The starting design was a nanobody of 118 residues, set against a DUF4878 domain-containing protein from Bacillaceae. All structures were computed, and effects on binding were judged from a model of the interface rather than by experiment. Residues are numbered sequentially along each chain, without an antibody numbering scheme.

Target sequence: MAILCVLAAWFVHSISKSEQEQVIDKFYKSEQEGDFGSSWNLFHSSMKDRFSKNAYVTERSHIYMGHFGVQTFDYEIGNMKKIDDWQNPGTSQKETVYQTEVKLLFKSKFGTFSILQKVYVVKEKEKWVVLWEYENR

Starting nanobody: QVQLVESGGGLVQAGGSLRLSCAASRSTSSIFIMGWYRQAPGKQRELVADISDGGITSYADSVKGRFTIARDNAKNTAYLQMNSLKPEDTAVYYCNAVDLEGHLGSLWGQGTQVTVSS

Modelled complex:
Amino acid sequence: MAILCVLAAWFVHSISKSEQEQVIDKFYKSEQEGDFGSSWNLFHSSMKDRFSKNAYVTERSHIYMGHFGVQTFDYEIGNMKKIDDWQNPGTSQKETVYQTEVKLLFKSKFGTFSILQKVYVVKEKEKWVVLWEYENR
Amino acid sequence: QVQLVESGGGLVQAGGSLRLSCAASRSTSSIFIMGWYRQAPGKQRELVADISDGGITSYADSVKGRFTIARDNAKNTAYLQMNSLKPEDTAVYYCNAVDLEGHLGSLWGQGTQVTVSS
């Protein structure tokens, strides 16, 4: 009967997560494991244009392993919010996107602290990809 | 856009002292960590010292007891007092800041040369 309990847990897990939440979870799971190349691959193309994969991997390692002194962190994905008239950066096109806040908890050499990160999930070339909060200017 | 302005490098004899300064180009309450990395020719960049906005410090083992980091949060400025300098401290010193706004970006100064002659 352990098999039935495992299948039931898997089924509940599958139906409780949207495609948009699943891609965010994959992104932060990769970050949690220190696999910053895999998380970078899930970025929207505009994010990839802002920083190369090598630069991203290097900087995340400096921040987490260097400054925070951590190998991992805990995260919690907030409720997804649908935004129907979101303005695509660099165009006049509007599209439907999903937005959440992800809470990260670090047990760092400077003490325990948390960070909230605003994250967008947008569709690009038939795939859901991650876009961090767009910073103008 | 926040920029880091470094000063205080130079040439000094072994046993001497230098004080590095790093100021953010504009005030922001989101600068969580300020610190210094250094890079000697042919070496990888290494963390020397850092300090949180709450004043908690850490140091590389090679500089403990000789270097002291401090910050003035009102001026968004960090200071690295380097005493008992050794020829092996010769490097370009880069100020670095970690910002908690957005997605944990870091900022780098242009670097300042420290040269310790024997």

The nanobody lay across a target helix bearing E59, H62, I63, H67 and F68. Its CDR1 touched target F68, its CDR2 met a loop carrying K109 and F110, and its CDR3 reached from the helix to I115, Q117 and W132. Framework residues Y37 and W108 also rested on the helix. All mutations below were in the nanobody.

Round 1 combined S52→N/G102→R/S106→L. In CDR2, S52 lay against target F110. In CDR3, G102 grazed target L116 and Q117, while S106 hydrogen-bonded to E59 and touched I63. The combination was predicted to improve binding and became the best design so far. N52 stayed on target F110, R102 approached the like-charged R50, and L106 spread over E59, H62 and I63. Nanobody Y37 also gained a hydrogen bond to the backbone of target H62. Broader coverage of the helix may have helped, although no single mutation could be credited.

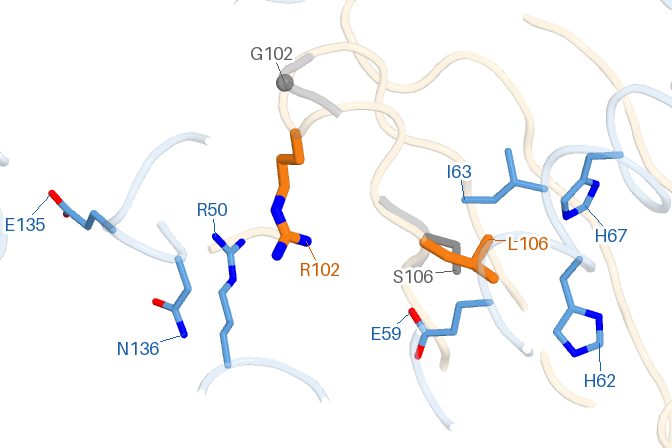
S106→L and G102→R near target R50, E59, H62 and I63, with old side chains gray, new ones orange and target residues blue. Each close-up shows one of several predicted models, with close polar atoms joined by dashes; only those that persist from model to model count as bonds in the text.

Round 2 tested H103→N in CDR3. The histidine packed against target Q117 and W132 and hydrogen-bonded to the backbone of K118, while its own backbone bonded to R60. Predicted binding was essentially unchanged, and histidine was retained. Asparagine preserved all but the K118 bond, suggesting that a smaller polar residue could do much the same job.

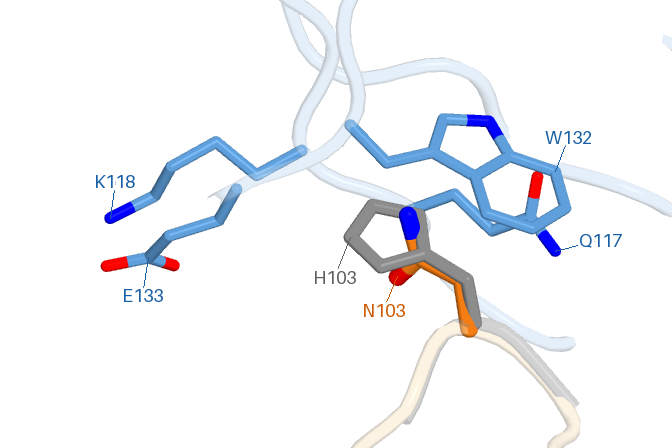
H103→N beside target Q117, K118 and W132.

In round 3, L106→T replaced the leucine covering target E59, H62 and I63. The calculation disfavored it, so leucine stayed. Threonine hydrogen-bonded to E59, as the original serine had, but no longer packed on H62, and nanobody Y37 lost a hydrogen bond to that histidine. Nonpolar coverage seemed more valuable here than an exposed hydrogen bond, for which water competes.

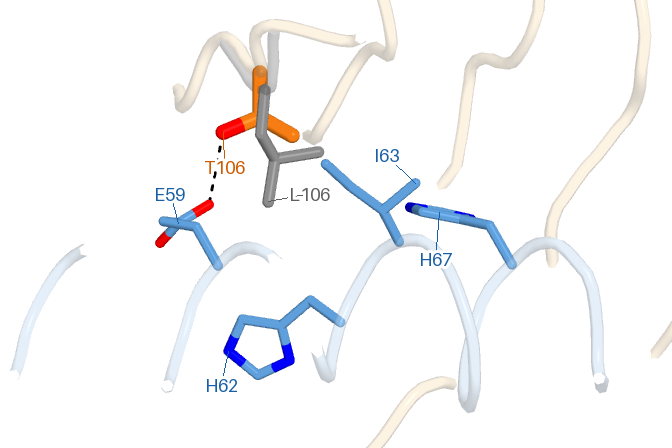
L106→T against target E59, H62 and I63.

Round 4 introduced D50→Q in CDR2, where the aspartate formed a salt bridge with target K109, hydrogen-bonded to H67 and packed against H67 and F110. The predicted effect was strongly negative, and the mutation was dropped. The model could not place this variant reliably, so its contacts were unknown. Glutamine is longer and neutral, and probably could not link the target's helix and loop as the short carboxylate had.

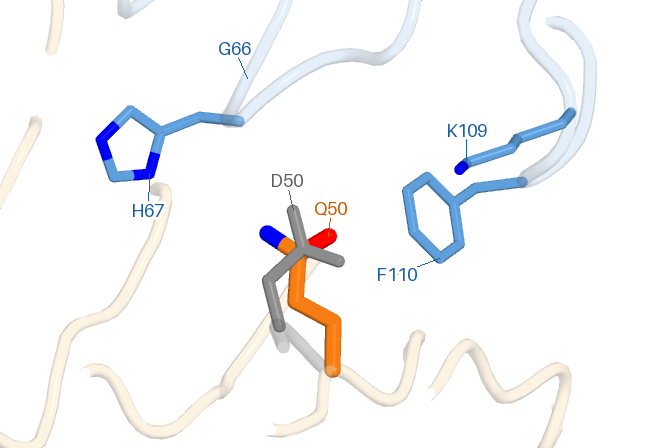
D50→Q near target H67, K109 and F110.

The mutation in round 5 was S58→D, at a CDR2 serine that hydrogen-bonded to target K109 and touched both K109 and F110. This variant was expected to be a much weaker binder and was set aside. Aspartate made a salt bridge with K109 but left F110, and nanobody Y37 and L47 lost contacts with the helix. A second carboxylate at a lysine already paired with nanobody D50 may have cost more in desolvation and repulsion than it returned.

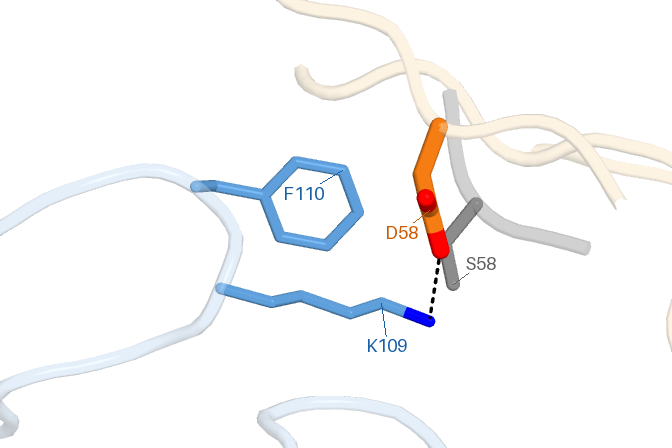
S58→D beside target K109 and F110.

Round 6 made G105→N at a CDR3 glycine that only brushed target I63. Predicted binding was improved, and N105 joined the best design so far. The asparagine itself merely skimmed target R50, while nanobody N96 gained packing against H67. These contacts did little to explain the result, though replacing a flexible glycine might have steadied the loop.

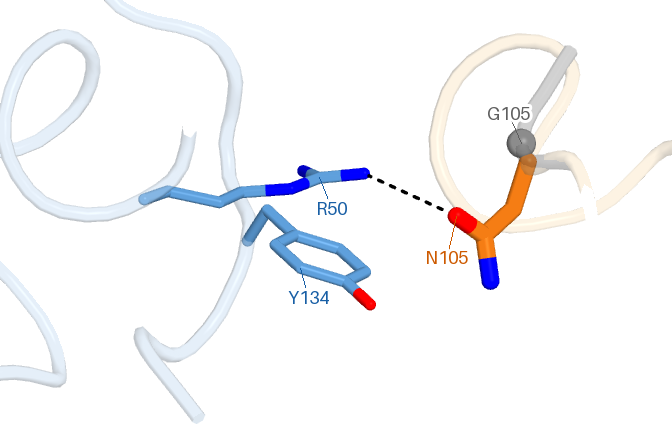
G105→N near target R50 and Y134.

Round 7 brought together I33→V/S58→D/H103→N. I33, in CDR1, packed against target H67, F68 and F110; S58 bonded to K109; and H103 lay on Q117 and W132. The set was strongly disfavored by the calculation and was not kept. Valine no longer reached target F68, D58 again paired with K109, and N103 lacked the K118 bond. Nanobody D50 also lost its packing on H67 and F110. The earlier result for S58→D could account for the decline, leaving the valine's share uncertain.

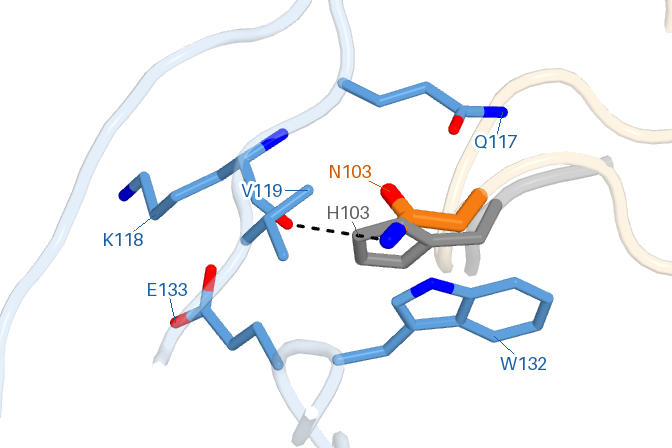
H103→N with target Q117, K118 and W132.

In round 8, D50→F put an aromatic ring in place of the carboxylate linking target H67 and K109. It was predicted to impair binding severely and was discarded. No dependable arrangement of the complex emerged. Since both a polar amide and a hydrophobic ring had fared badly, the position appeared to need aspartate's charge, its compactness, or both.

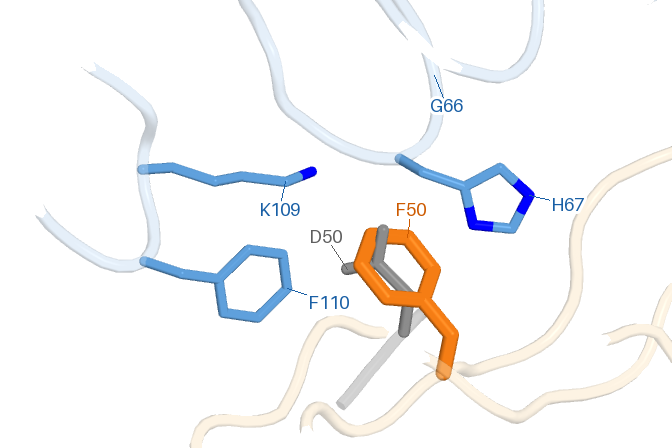
D50→F near target H67, K109 and F110.

Round 9 examined F32→I in CDR1, where the phenylalanine met target F68 and F113. The calculation favored the change, which was carried forward. Isoleucine touched only F68, and nanobody N96 lost its packing on H67, so the contacts offered no clear explanation. A smaller hydrophobic group may simply have fitted more comfortably beside the target's rings.

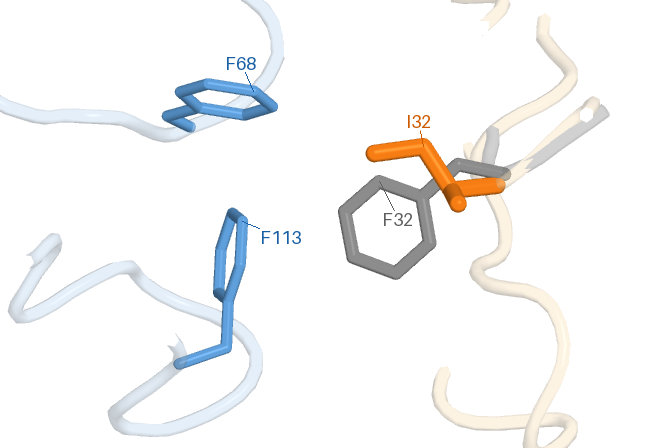
F32→I beside target F68 and F113.

Round 10 turned to L104→N. This CDR3 leucine nestled among target Y64, F68 and I115, with its backbone hydrogen-bonded to R60. Predicted binding was sharply reduced, and leucine was retained. Asparagine made only glancing contacts, and the backbone bond disappeared. Although the two residues are similar in size, an amide gives up favorable interactions with water on burial, and this largely nonpolar pocket probably offered little in return.

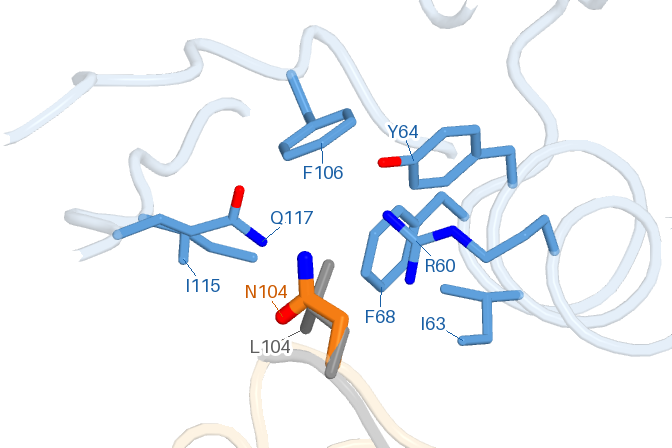
L104→N among target R60, Y64, F68 and I115.

In round 11, I33→S altered the side chain spanning target H67, F68 and F110. A much weaker binder was expected from this variant, which was not pursued. Serine gained a hydrogen bond to H67 but reached neither phenylalanine, and nanobody Y37 lost contacts with H62 and H67. The isoleucine's bulk apparently filled the space between helix and loop in a way that one polar bond could not replace.

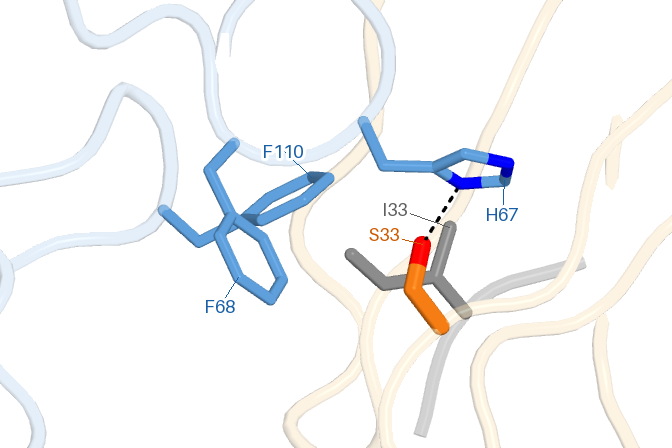
I33→S facing target H67, F68 and F110.

Round 12 comprised N52→Y/S58→F/L106→M. N52 touched target F110, S58 touched K109 and F110, and L106 covered E59, H62 and I63. Together they had a large negative predicted effect, and none was adopted. All three replacements kept those partners, and methionine added target H67, but nanobody R102 lost a salt bridge it had by then formed with E135. Two new rings around F110 may have been crowded, although the contacts did not establish a cause.

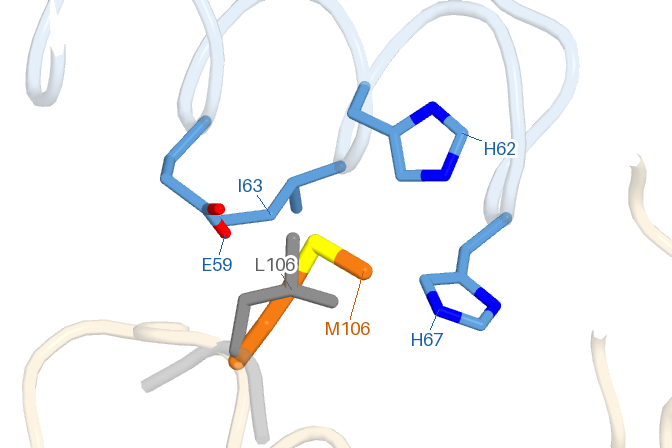
L106→M over target E59, H62, I63 and H67.

Round 13 revisited H103→N, now with I32 and N105 present and the histidine still engaging target R60, Q117, K118 and W132. The calculation showed no appreciable preference, so the design stayed as it was. This time asparagine kept all those contacts and added a bond to Q117, while nanobody R102 lost its salt bridge with E135. Gain and loss may have offset each other.

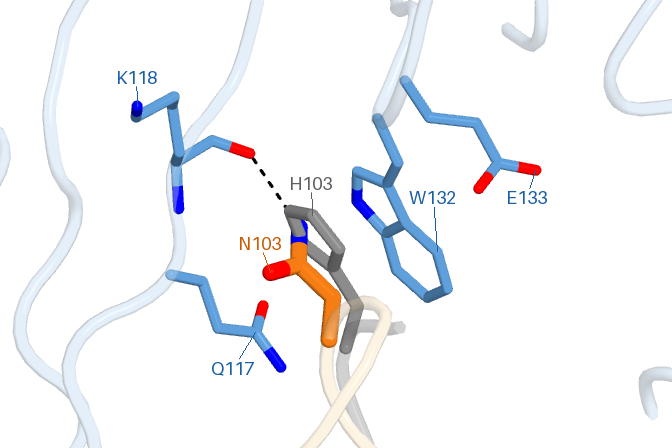
H103→N next to target Q117, K118 and W132.

Round 14 applied I32→L/I33→L/N52→I. The original residues touched, respectively, target F68, the H67–F68–F110 cluster, and F110. Predicted binding fell steeply, and the set was rejected. L32 added target F113 and I52 remained on F110, but L33 lost F68 and nanobody V98 lost H67. Side-chain shape may have mattered as much as hydrophobicity here, though the individual effects were not separated.

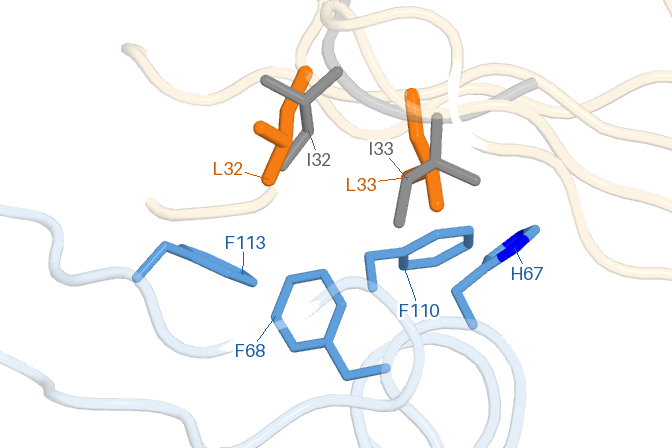
I32→L and I33→L near target H67, F68, F110 and F113.

Round 15 changed CDR3 through V98→Y/H103→Y/L106→M. V98 rested on target I63, H67 and F68, H103 bonded to R60 and K118, and L106 covered E59, H62 and I63. The calculation strongly disfavored the trio, which went no further. Y98 traded target H67 for I115, Y103 bonded to the E133 backbone in place of R60 and K118, and M106 traded E59 for H67. Nanobody L104 lost both Y64 and its R60 bond, suggesting that the bulkier loop had shifted from its seat.

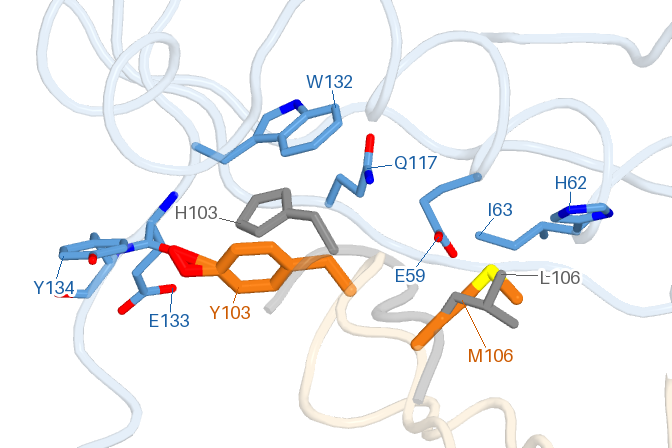
H103→Y and L106→M with target H62, I63, Q117, W132 and E133.

Round 16 tested R102→S. The arginine formed a salt bridge with target E135 and, despite their like charges, packed against R50, to which its backbone also bonded. The mutation was predicted to impair binding, so arginine remained. Serine made only faint contact with target W132. The long cationic side chain's interactions evidently outweighed any repulsion from R50.

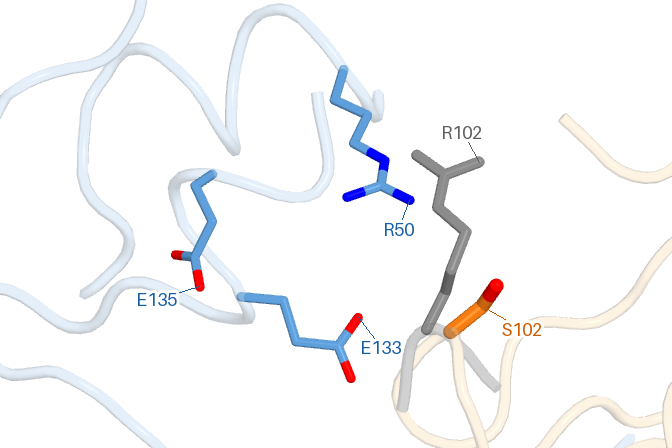
R102→S near target R50, E133 and E135.

In round 17 the mutations were T57→V/R102→Y/L106→A. T57, in CDR2, scarcely met target F110, R102 engaged R50 and E135, and L106 lay along the helix. Predicted binding was greatly reduced, and all three were abandoned. V57 remained peripheral, Y102 packed on target R50 and F51 without a salt bridge, and A106 touched only I63. Nanobody H103 and L104 also shed contacts. Losing both the charge pair and helix coverage was a plausible cause.

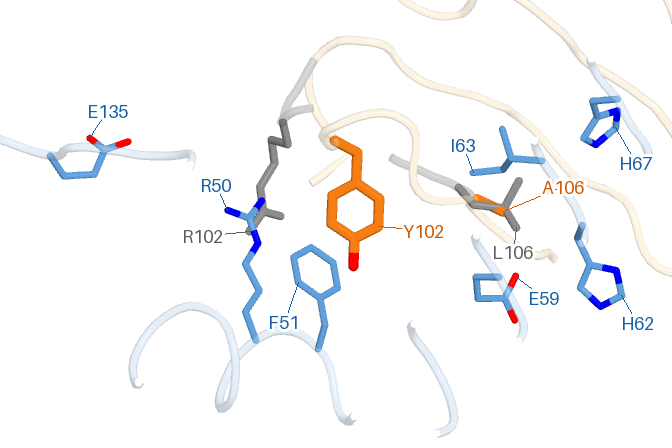
R102→Y and L106→A with target R50, F51, E59, H62, I63 and E135.

Round 18 joined I32→W/S58→E/R102→Y. I32 touched target F68, S58 lay against K109 and F110, and R102 paired with E135. The result was expected to be a far weaker binder and was not retained. W32 reached target F68, F110 and F113, while Y102 packed on Y134 and E135. E58 formed a salt bridge with K109 but left F110, and nanobody Y37 and L47 lost helix contacts. This echoed S58→D and hinted at the same difficulty with added acid, without isolating it.

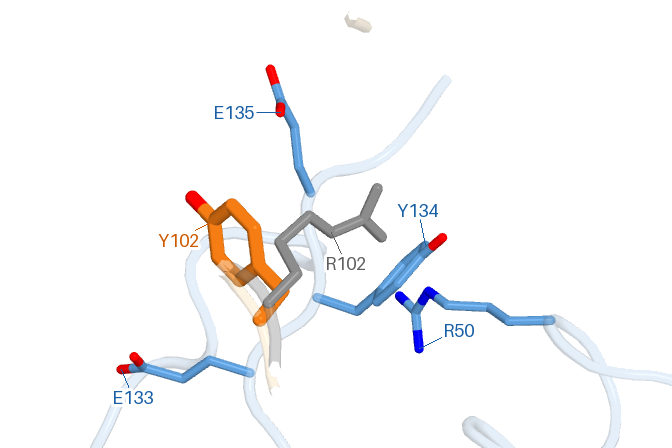
R102→Y beside target R50, Y134 and E135.

The best design overall was that of round 9, carrying F32→I/S52→N/G102→R/G105→N/S106→L. Its interface was modelled with confidence, and it was predicted to bind much more strongly than the starting nanobody.

Final nanobody: QVQLVESGGGLVQAGGSLRLSCAASRSTSSIIIMGWYRQAPGKQRELVADINDGGITSYADSVKGRFTIARDNAKNTAYLQMNSLKPEDTAVYYCNAVDLERHLNLLWGQGTQVTVSS

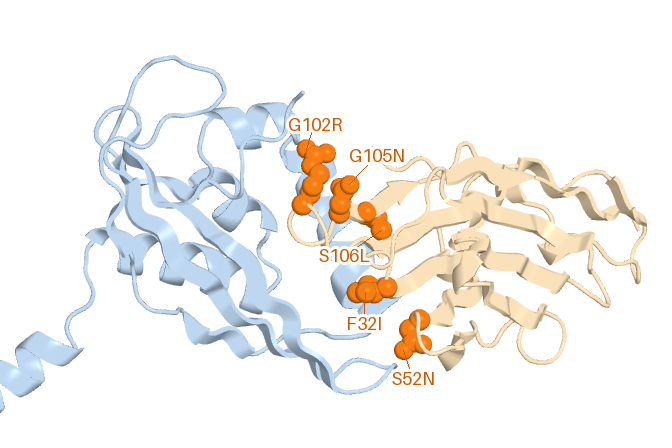
The final complex, with the target pale blue, the nanobody pale orange and side chains differing from the start as orange spheres.

For this target, the predictions favored a well-fitted hydrophobic core with a few precisely placed charges. The core comprised nanobody I33 against target H67, F68 and F110, L104 among Y64, F68 and I115, and L106 over E59, H62 and I63, supported by Y37 and V98 along the helix. Nanobody D50 linked target H67 and K109, and R102 reached E135. Elsewhere in the nanobody, isoleucine was preferred to phenylalanine at 32 and asparagine to glycine at 105, while 103 accepted histidine or asparagine. The predictions argued against replacing D50, shortening R102, putting small polar residues at 33, 104 or 106, and adding an acid at 58, even when the change created a new hydrogen bond or salt bridge.